# A nanobody against a putative ester cyclase

The target is a putative ester cyclase from Sphingomonas, possibly a single domain of it: MNLEITYHAYLDYLNSKDLAQLERFVAENVIHNGQSVGLEGYRKMIADDQSDIPDLRFTAELLIADVSNIAARLRFDCHPKRRFRDIDVNGRRVIFHENVFYRFANGKIQEVWSVMDKAEIEKNVAAV

The starting binder is a nanobody: QVQLQESGGGLVQAGGSLRLSCAASGSTSNIITTGWYRQAPGKEREFVATITANGLTFYADSVKGRFTISRDNAKNTVYLQMNSLKPEDTAVYYCAVQGRVPSVPGRYGEYWGQGTQVTVSS

Here is the predicted structure of the unmutated complex.
């Protein structure tokens, strides 16, 4: 399995806004930032972000892959409708990044370490 | 750097078929995924289908079973076969590519075509 291709397929899938097939990409017992959230917890996290950001789109700006790991810098350019990550955005345009590491097992996302750059969101909101 | 040209749009009666083409040029060996998206007037852009460089395909629920995405590697062209078309399929259809930036390892770019109109009359 080429993780570069698999990960881009995953991002395209997320951008489809259809979360019913998430088990194709994510392990049942997935761990996110040290929490055993499981597939349903992971699905809810994404669904909540999609609800907060109607034009949410995952774009990989930088990606490094080895046989079992992905490191990605994701870029977002979007209009969260109200609050996002405790910031009142209220429909303003924000550009921000998420830096994330994934460990894959059996071709699926098994563990995720994610840091979202909230300061970029705060800066965009303050500039307007 | 990838340039994309869509073609094959037009006017068709409900229940009919169209085949869209997305011809790619430039750094085509660096393409990772090719997708089709659509935008109806006053609506947000919507995912339709994607095909990966190794042939995996994914479809939006609204088109699954009616639309088929495929690739002809010799022509660097991705097709969207649209069958059993409905008036709600009316939109401008765009193809988009995620591709490696040749000069910067680990960097990716997103490249879009200019779109082709599909109109489905009832």

The site spans the target's helical residues Glu4, Ile5, His8, Ala9, Asp12, Tyr13, Ser16, Arg24 and Phe25, a strand from Ala60 to Leu63, and loop residues Asp18 and Arg57. Numbering runs sequentially along each chain rather than by an antibody scheme.

All structures and binding effects here are computed predictions, not measurements. Each step makes substitutions in the baseline, the best binder so far.

## 1. Gly106Ser + Glu110Tyr

In the binder's CDR3, Gly106 makes a backbone hydrogen bond with the target's Leu63, and Glu110 a salt bridge with its Arg57. Could these substitutions cost the binder some grip?

Yes, the predicted grip loosens, so the baseline stays. Ser106 keeps the backbone bond and Tyr110 hydrogen-bonds to the target's Asp12, but the salt bridge goes, and binder Arg107 leaves the strand. Either loss could matter.

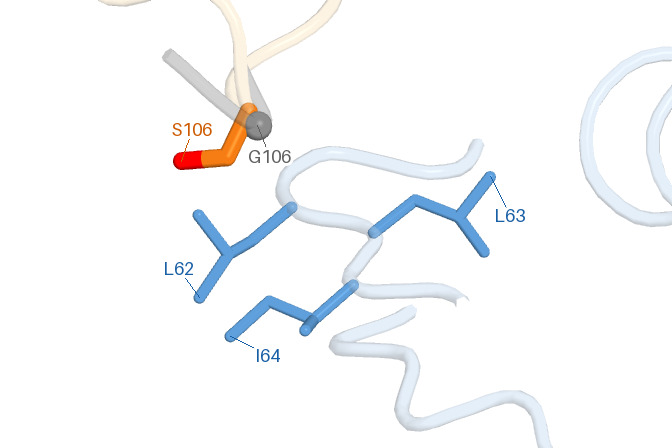
Gly106Ser beside the target's Leu62, Leu63 and Ile64, with the old side chain gray, the new one orange and target residues blue. These views use one predicted model apiece and draw its polar contacts as dashes; the discussion ignores those that don't recur across predictions.

## 2. Phe58Glu

Phe58, in CDR2, rests against the target's Ala9, Arg24 and Phe25. Does glutamate here send binding up, down or nowhere?

Sharply down in the prediction, and we discard it. The variant finds no reliable placement on the target. A charged carboxylate is probably a poor replacement for a ring on this largely nonpolar patch, even with Arg24 nearby.

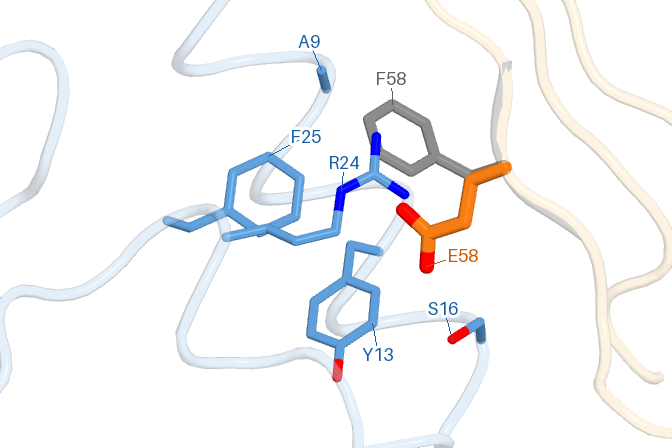
Phe58Glu overlaid on the earlier pose, with the target's Ala9, Tyr13, Ser16, Arg24 and Phe25.

## 3. Ile32Lys + Tyr59Phe

Ile32, in CDR1, lies against the target's Glu4, Ile5 and His8, while Tyr59, in CDR2, grazes its Gln21. Would you call this pair affinity-enhancing, affinity-reducing or neutral?

Neutral, as modelled, so the baseline stands. Lys32 retains only His8, and Phe59 makes no lasting contact. Elsewhere, binder Thr33 loses its hydrogen bond to the target's Asp12, while binder Lys64 gains a salt bridge with Asp18. Gains and losses may cancel.

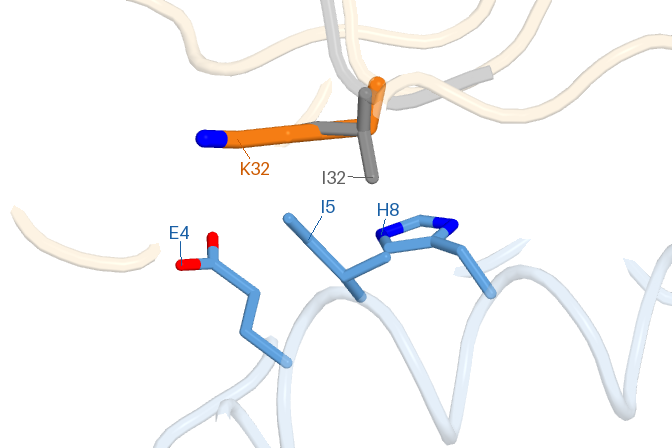
Ile32Lys with the target's Glu4, Ile5 and His8.

## 4. Thr33Tyr + Gly106Phe

Thr33, in CDR1, touches the target's His8 and hydrogen-bonds to its Asp12; Gly106 pairs with the backbone of its Leu63. Are two aromatic rings an improvement or a regression?

A predicted regression, which we leave behind. Phe106 keeps the backbone bond and reaches the target's Leu62 and Ile64, but binder Arg107 loses its strand contacts. Tyr33 touches Asp12 without bonding to it. The added bulk apparently fails to repay those losses.

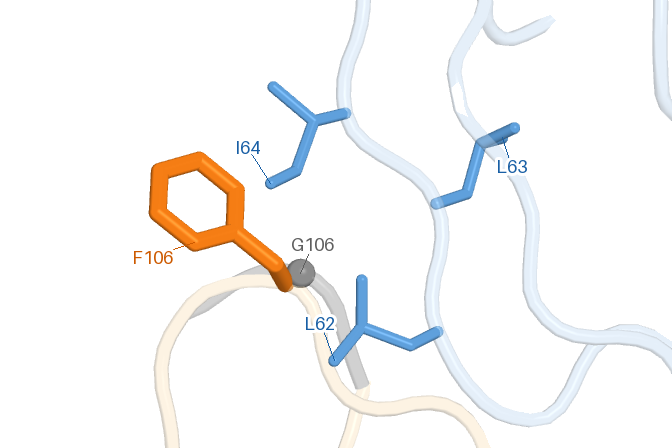
Gly106Phe with the target's Leu62, Leu63 and Ile64.

## 5. Thr57Ser + Gln98Lys

The binder's Thr57, in CDR2, only brushes the target's Arg24. Gln98, in CDR3, sits loosely near its His8, Asp12 and Arg57. Do you think this pair holds the target more firmly?

Yes, more firmly by prediction, and it becomes the baseline. Lys98 forms a salt bridge with Asp12 and both packs against and hydrogen-bonds to His8. Ser57 gains a backbone hydrogen bond to Arg24. A long, positive side chain suits an exposed aspartate, although we cannot divide the credit between the substitutions.

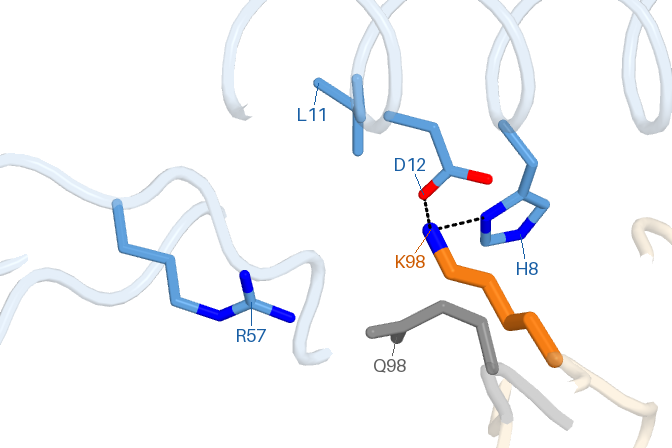
Gln98Lys with the target's His8, Leu11, Asp12 and Arg57.

## 6. Tyr59Ile + Tyr108Leu

Tyr59 now has a backbone hydrogen bond to the target's Gln21. Tyr108, in CDR3, hydrogen-bonds to its Glu4 and lies against Glu4, His8 and Leu63. Might aliphatic replacements weaken the hold?

Yes, the computed hold weakens, and neither is kept. Ile59 merely skims Gln21, Leu108 retains only His8, and binder Arg107 loses its bond to the target's Glu61 backbone. These losses may contribute, but the pair cannot tell us which matters.

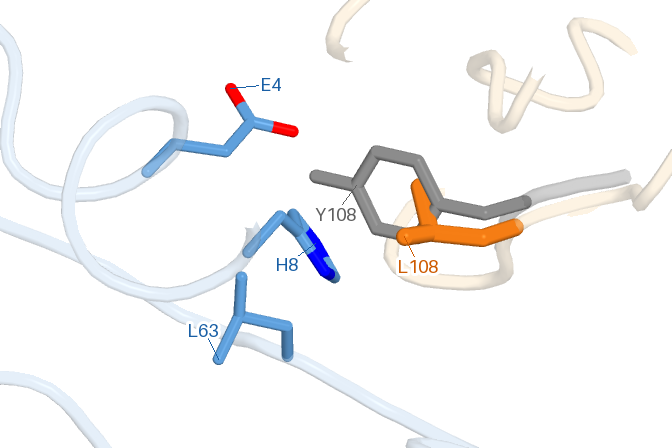
Tyr108Leu with the target's Glu4, His8 and Leu63.

## 7. Phe58Asp + Gly106Asp

Phe58 covers the target's Ala9, Tyr13, Arg24 and Phe25, and Gly106 still bonds to its Leu63. With aspartate at both positions, is binding up, down or flat?

Down, the prediction says, so we keep the baseline. Asp106 preserves the backbone bond. Asp58 forms a salt bridge with Arg24, but the ring's packing disappears, as do the backbone bonds of binder Ser57 and Tyr59. A charge pair seems insufficient compensation.

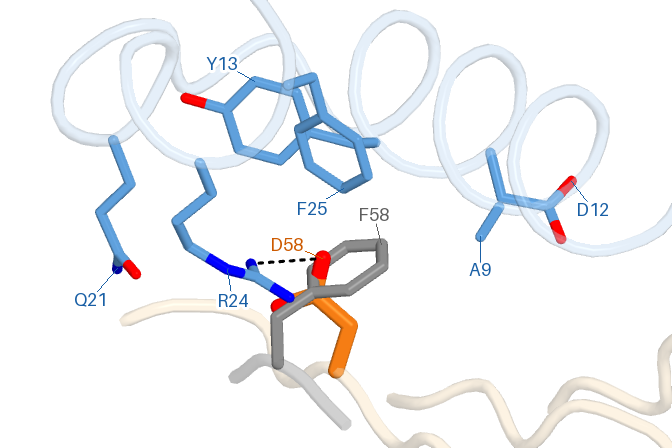
Phe58Asp with the target's Ala9, Asp12, Tyr13, Gln21, Arg24 and Phe25.

## 8. Leu56Tyr + Ser57Asp

In CDR2, Leu56 hardly reaches the target's Arg24, while Ser57 has a backbone hydrogen bond to it. Does this pair enhance affinity, reduce it or leave it alone?

Predicted affinity is about unchanged, and the baseline remains. Tyr56 finds no stable partner, and Asp57 keeps the bond without adding a salt bridge. Backbone bonds can survive a change of side chain, which may explain the tolerance.

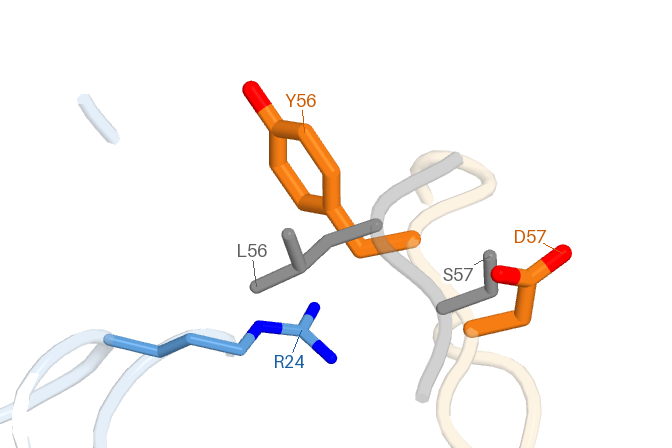
Leu56Tyr + Ser57Asp beside the target's Arg24.

## 9. Arg100His + Gly106Val

Arg100, in CDR3, forms a salt bridge with the target's Glu4, and Gly106 bonds to its Leu63. Is this variant an advance or a setback?

A large predicted setback, and it is dropped. His100 still hydrogen-bonds to Glu4, but the charge pair is gone. Val106 loses the backbone bond, perhaps because its branched side chain hinders close approach to the strand. Both may contribute.

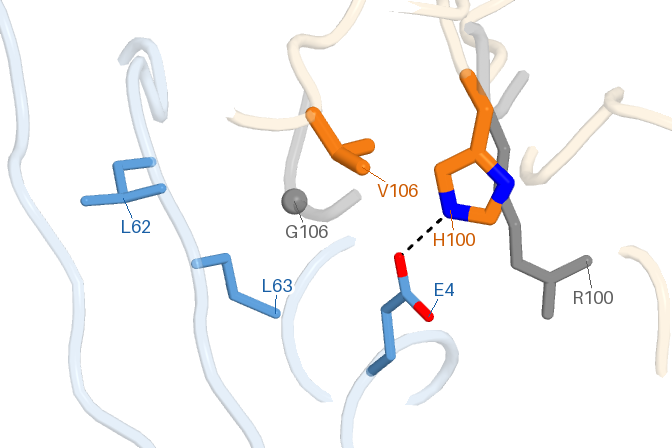
Arg100His + Gly106Val with the target's Glu4, Leu62 and Leu63.

## 10. Tyr59Phe

Now we change Tyr59 alone, with its backbone hydrogen bond to the target's Gln21. Would you expect a firmer hold without the hydroxyl?

No, the modelled hold is about as firm, so Tyr59 stays. Phe59 has no persistent target contact, suggesting that neither the hydroxyl nor the Gln21 bond contributes much.

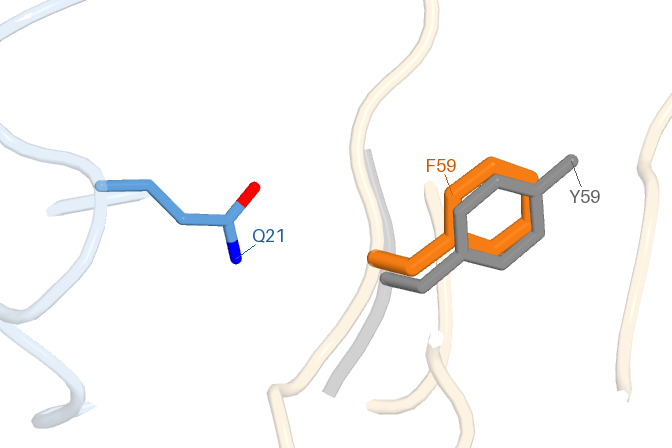
Tyr59Phe beside the target's Gln21.

## 11. Tyr108Ser

Tyr108 spans the target's Glu4, His8 and Leu63, hydrogen-bonding to Glu4. Could shrinking it to serine cost some grip?

No, the predicted grip tightens, and this is our new baseline. Yet Ser108 only grazes the target's His8 and Ala60, and nothing is gained elsewhere. The contacts do not explain this result, which warns us that a well-connected residue can still be dispensable.

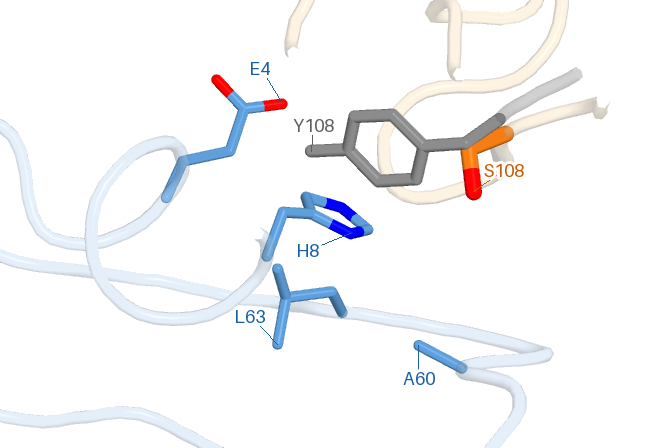
Tyr108Ser with the target's Glu4, His8, Ala60 and Leu63.

## 12. Ile32Val + Pro105His

Ile32 sits against the target's Ile5 and His8, while Pro105, in CDR3, lightly touches its Leu62. Which way does binding move, if at all?

Far down in the prediction, so the baseline holds. Val32 keeps only His8, and His105 brushes the target's Glu61. Binder Gly106 loses its backbone bond, and Lys98 leaves His8 and sits near the target's like-charged Arg57. Removing the rigid proline may reshape CDR3, though the valine could share responsibility.

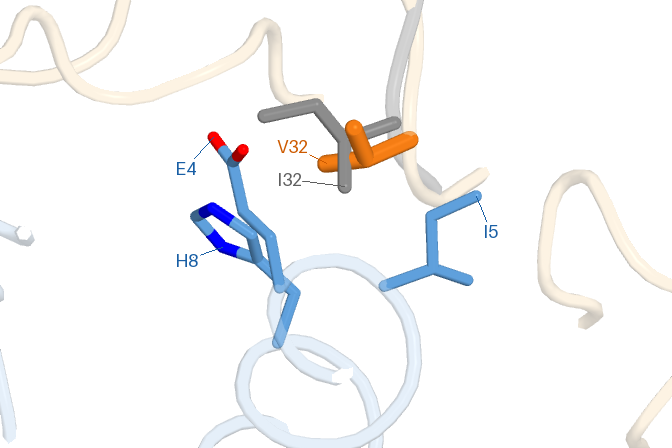
Ile32Val with the target's Glu4, Ile5 and His8.

## 13. Thr52Asn + Ser108Tyr

Thr52, in CDR2, leans on the target's Ile5, and Ser108 makes only glancing contact with its His8 and Ala60. Is this pair enhancing, reducing or neutral for affinity?

Enhancing, as computed, and we carry both forward. Tyr108 recovers its former contacts, while Asn52 lies loosely near the target's Ile5, Ala9 and Asp12. In the binder's framework, Tyr37 gains a hydrogen bond to the target's Arg57, and Lys64 a salt bridge with its Asp18.

This design differs from the step 5 baseline only by Thr52Asn, so asparagine earns credit for the net gain. With so little direct contact, it may act by letting the binder settle differently.

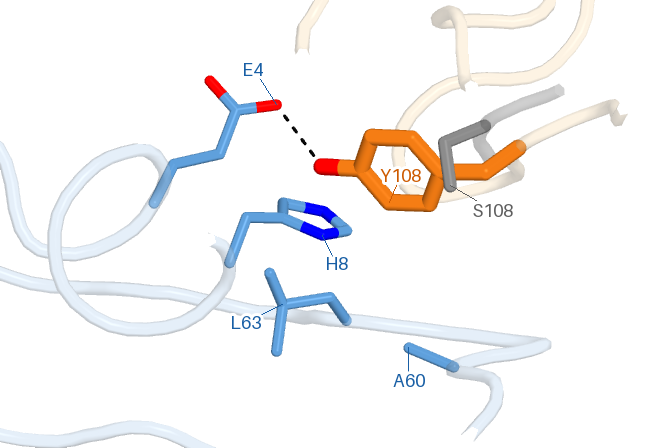
Ser108Tyr with the target's Glu4, His8, Ala60 and Leu63.

## 14. Asn54Arg + Arg107Phe

Asn54, in CDR2, scarcely touches the target's Ile5, and Arg107, in CDR3, lies against its Leu62. Do these substitutions improve on the baseline or fall behind it?

Neither; predicted binding is on par, and the baseline stays. Arg54 packs against Ile5, Phe107 keeps the Leu62 contact, and binder Tyr108 adds a backbone bond with the target's Glu61. These additions apparently bring little net benefit.

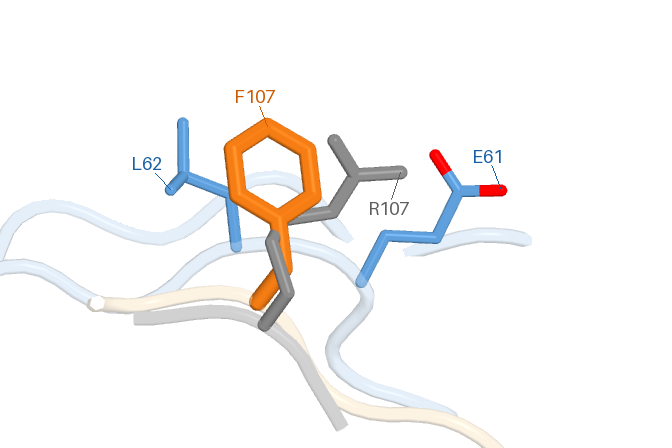
Arg107Phe with the target's Glu61 and Leu62.

## 15. Phe58Leu + Gly106Val

Phe58 now contacts the target's Asp12, Tyr13 and Phe25, while Gly106 keeps its bond to Leu63. Do you suppose these hydrophobic replacements bind more firmly?

No, much less firmly by prediction, and both are discarded. Leu58 keeps Asp12 and Tyr13 but misses Phe25. Val106 again loses the backbone bond, which strengthens our suspicion of valine here without isolating its effect.

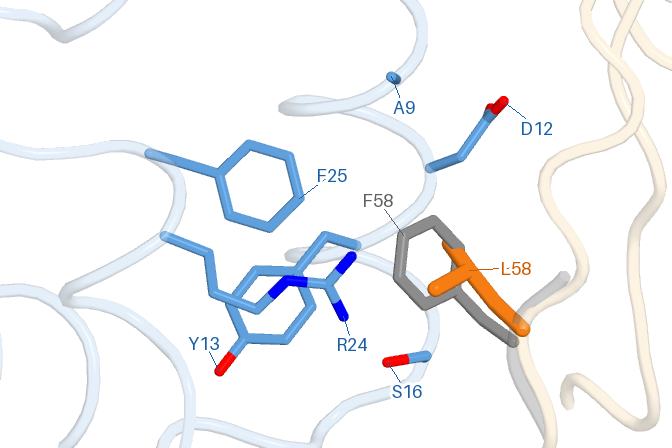
Phe58Leu with the target's Ala9, Asp12, Tyr13, Ser16, Arg24 and Phe25.

## 16. Phe58Tyr + Arg107Asp

Phe58 meets the target's Asp12, Tyr13 and Phe25, and Arg107 its Leu62. Could an added hydroxyl and a reversed charge loosen the grip?

Yes, the predicted grip loosens greatly, so the baseline stands. No dependable bound arrangement emerges, leaving no contacts to read. The hydroxyl might crowd its patch, or Asp107 might be repelled by the target's Glu61.

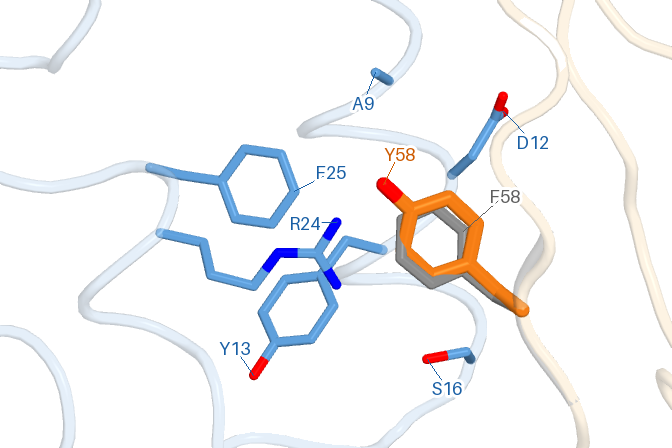
Phe58Tyr overlaid on the earlier pose, with the target's Ala9, Asp12, Tyr13, Ser16, Arg24 and Phe25.

## 17. Arg107Phe

Here Arg107, resting on the target's Leu62, changes by itself. Is binding up, down or flat?

Flat, as modelled, and Arg107 is retained. Phe107 makes the same contact; binder Tyr108 gains the backbone bond with the target's Glu61, while binder Phe58 slips off Phe25. Nonpolar surface, from a ring or arginine's long stem, seems sufficient here without positive charge.

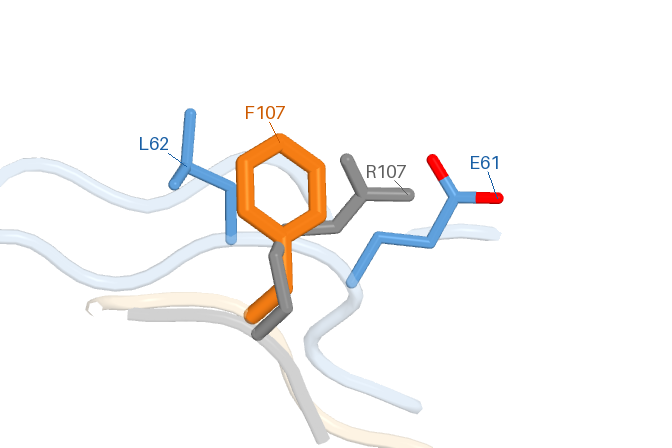
Arg107Phe beside the target's Glu61 and Leu62.

## What this target wants

The best design comes from step 13 and carries Thr52Asn + Thr57Ser + Gln98Lys. Its interface is confidently modelled, and it is predicted to bind far better than the start.

Its sequence is: QVQLQESGGGLVQAGGSLRLSCAASGSTSNIITTGWYRQAPGKEREFVATINANGLSFYADSVKGRFTISRDNAKNTVYLQMNSLKPEDTAVYYCAVKGRVPSVPGRYGEYWGQGTQVTVSS

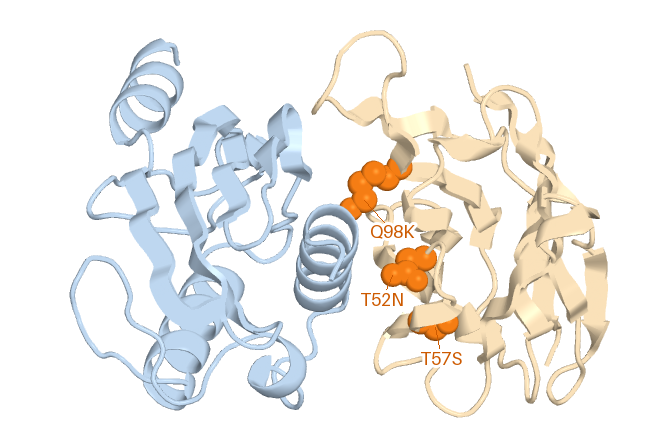
The final complex, with the target pale blue, the binder pale orange and side chains that differ from the start as orange spheres.

The predictions favor a binder that complements the charges on the target's first helix: Lys98 and Thr33 meet Asp12, and Arg100 meets Glu4. Binder Glu110 and Tyr37 engage the target's Arg57, and Lys64 its Asp18. Asparagine is preferred to threonine at binder position 52.

They also favor phenylalanine at binder position 58, against the target's Tyr13 and Phe25, and glycine at 106, bonded to the backbone of its Leu63. Every variant altering either fares worse, although only Phe58Glu is tested alone. Binder position 107 accepts arginine or phenylalanine against the target's Leu62, and 59 accepts tyrosine or phenylalanine. Tyr108 is well connected, but serine outperforms it when Thr52 is present.

Above all, the predictions argue against acidic residues at 58 and valine at 106. More tentatively, they discourage aspartate at 107 and replacing Arg100 or Pro105.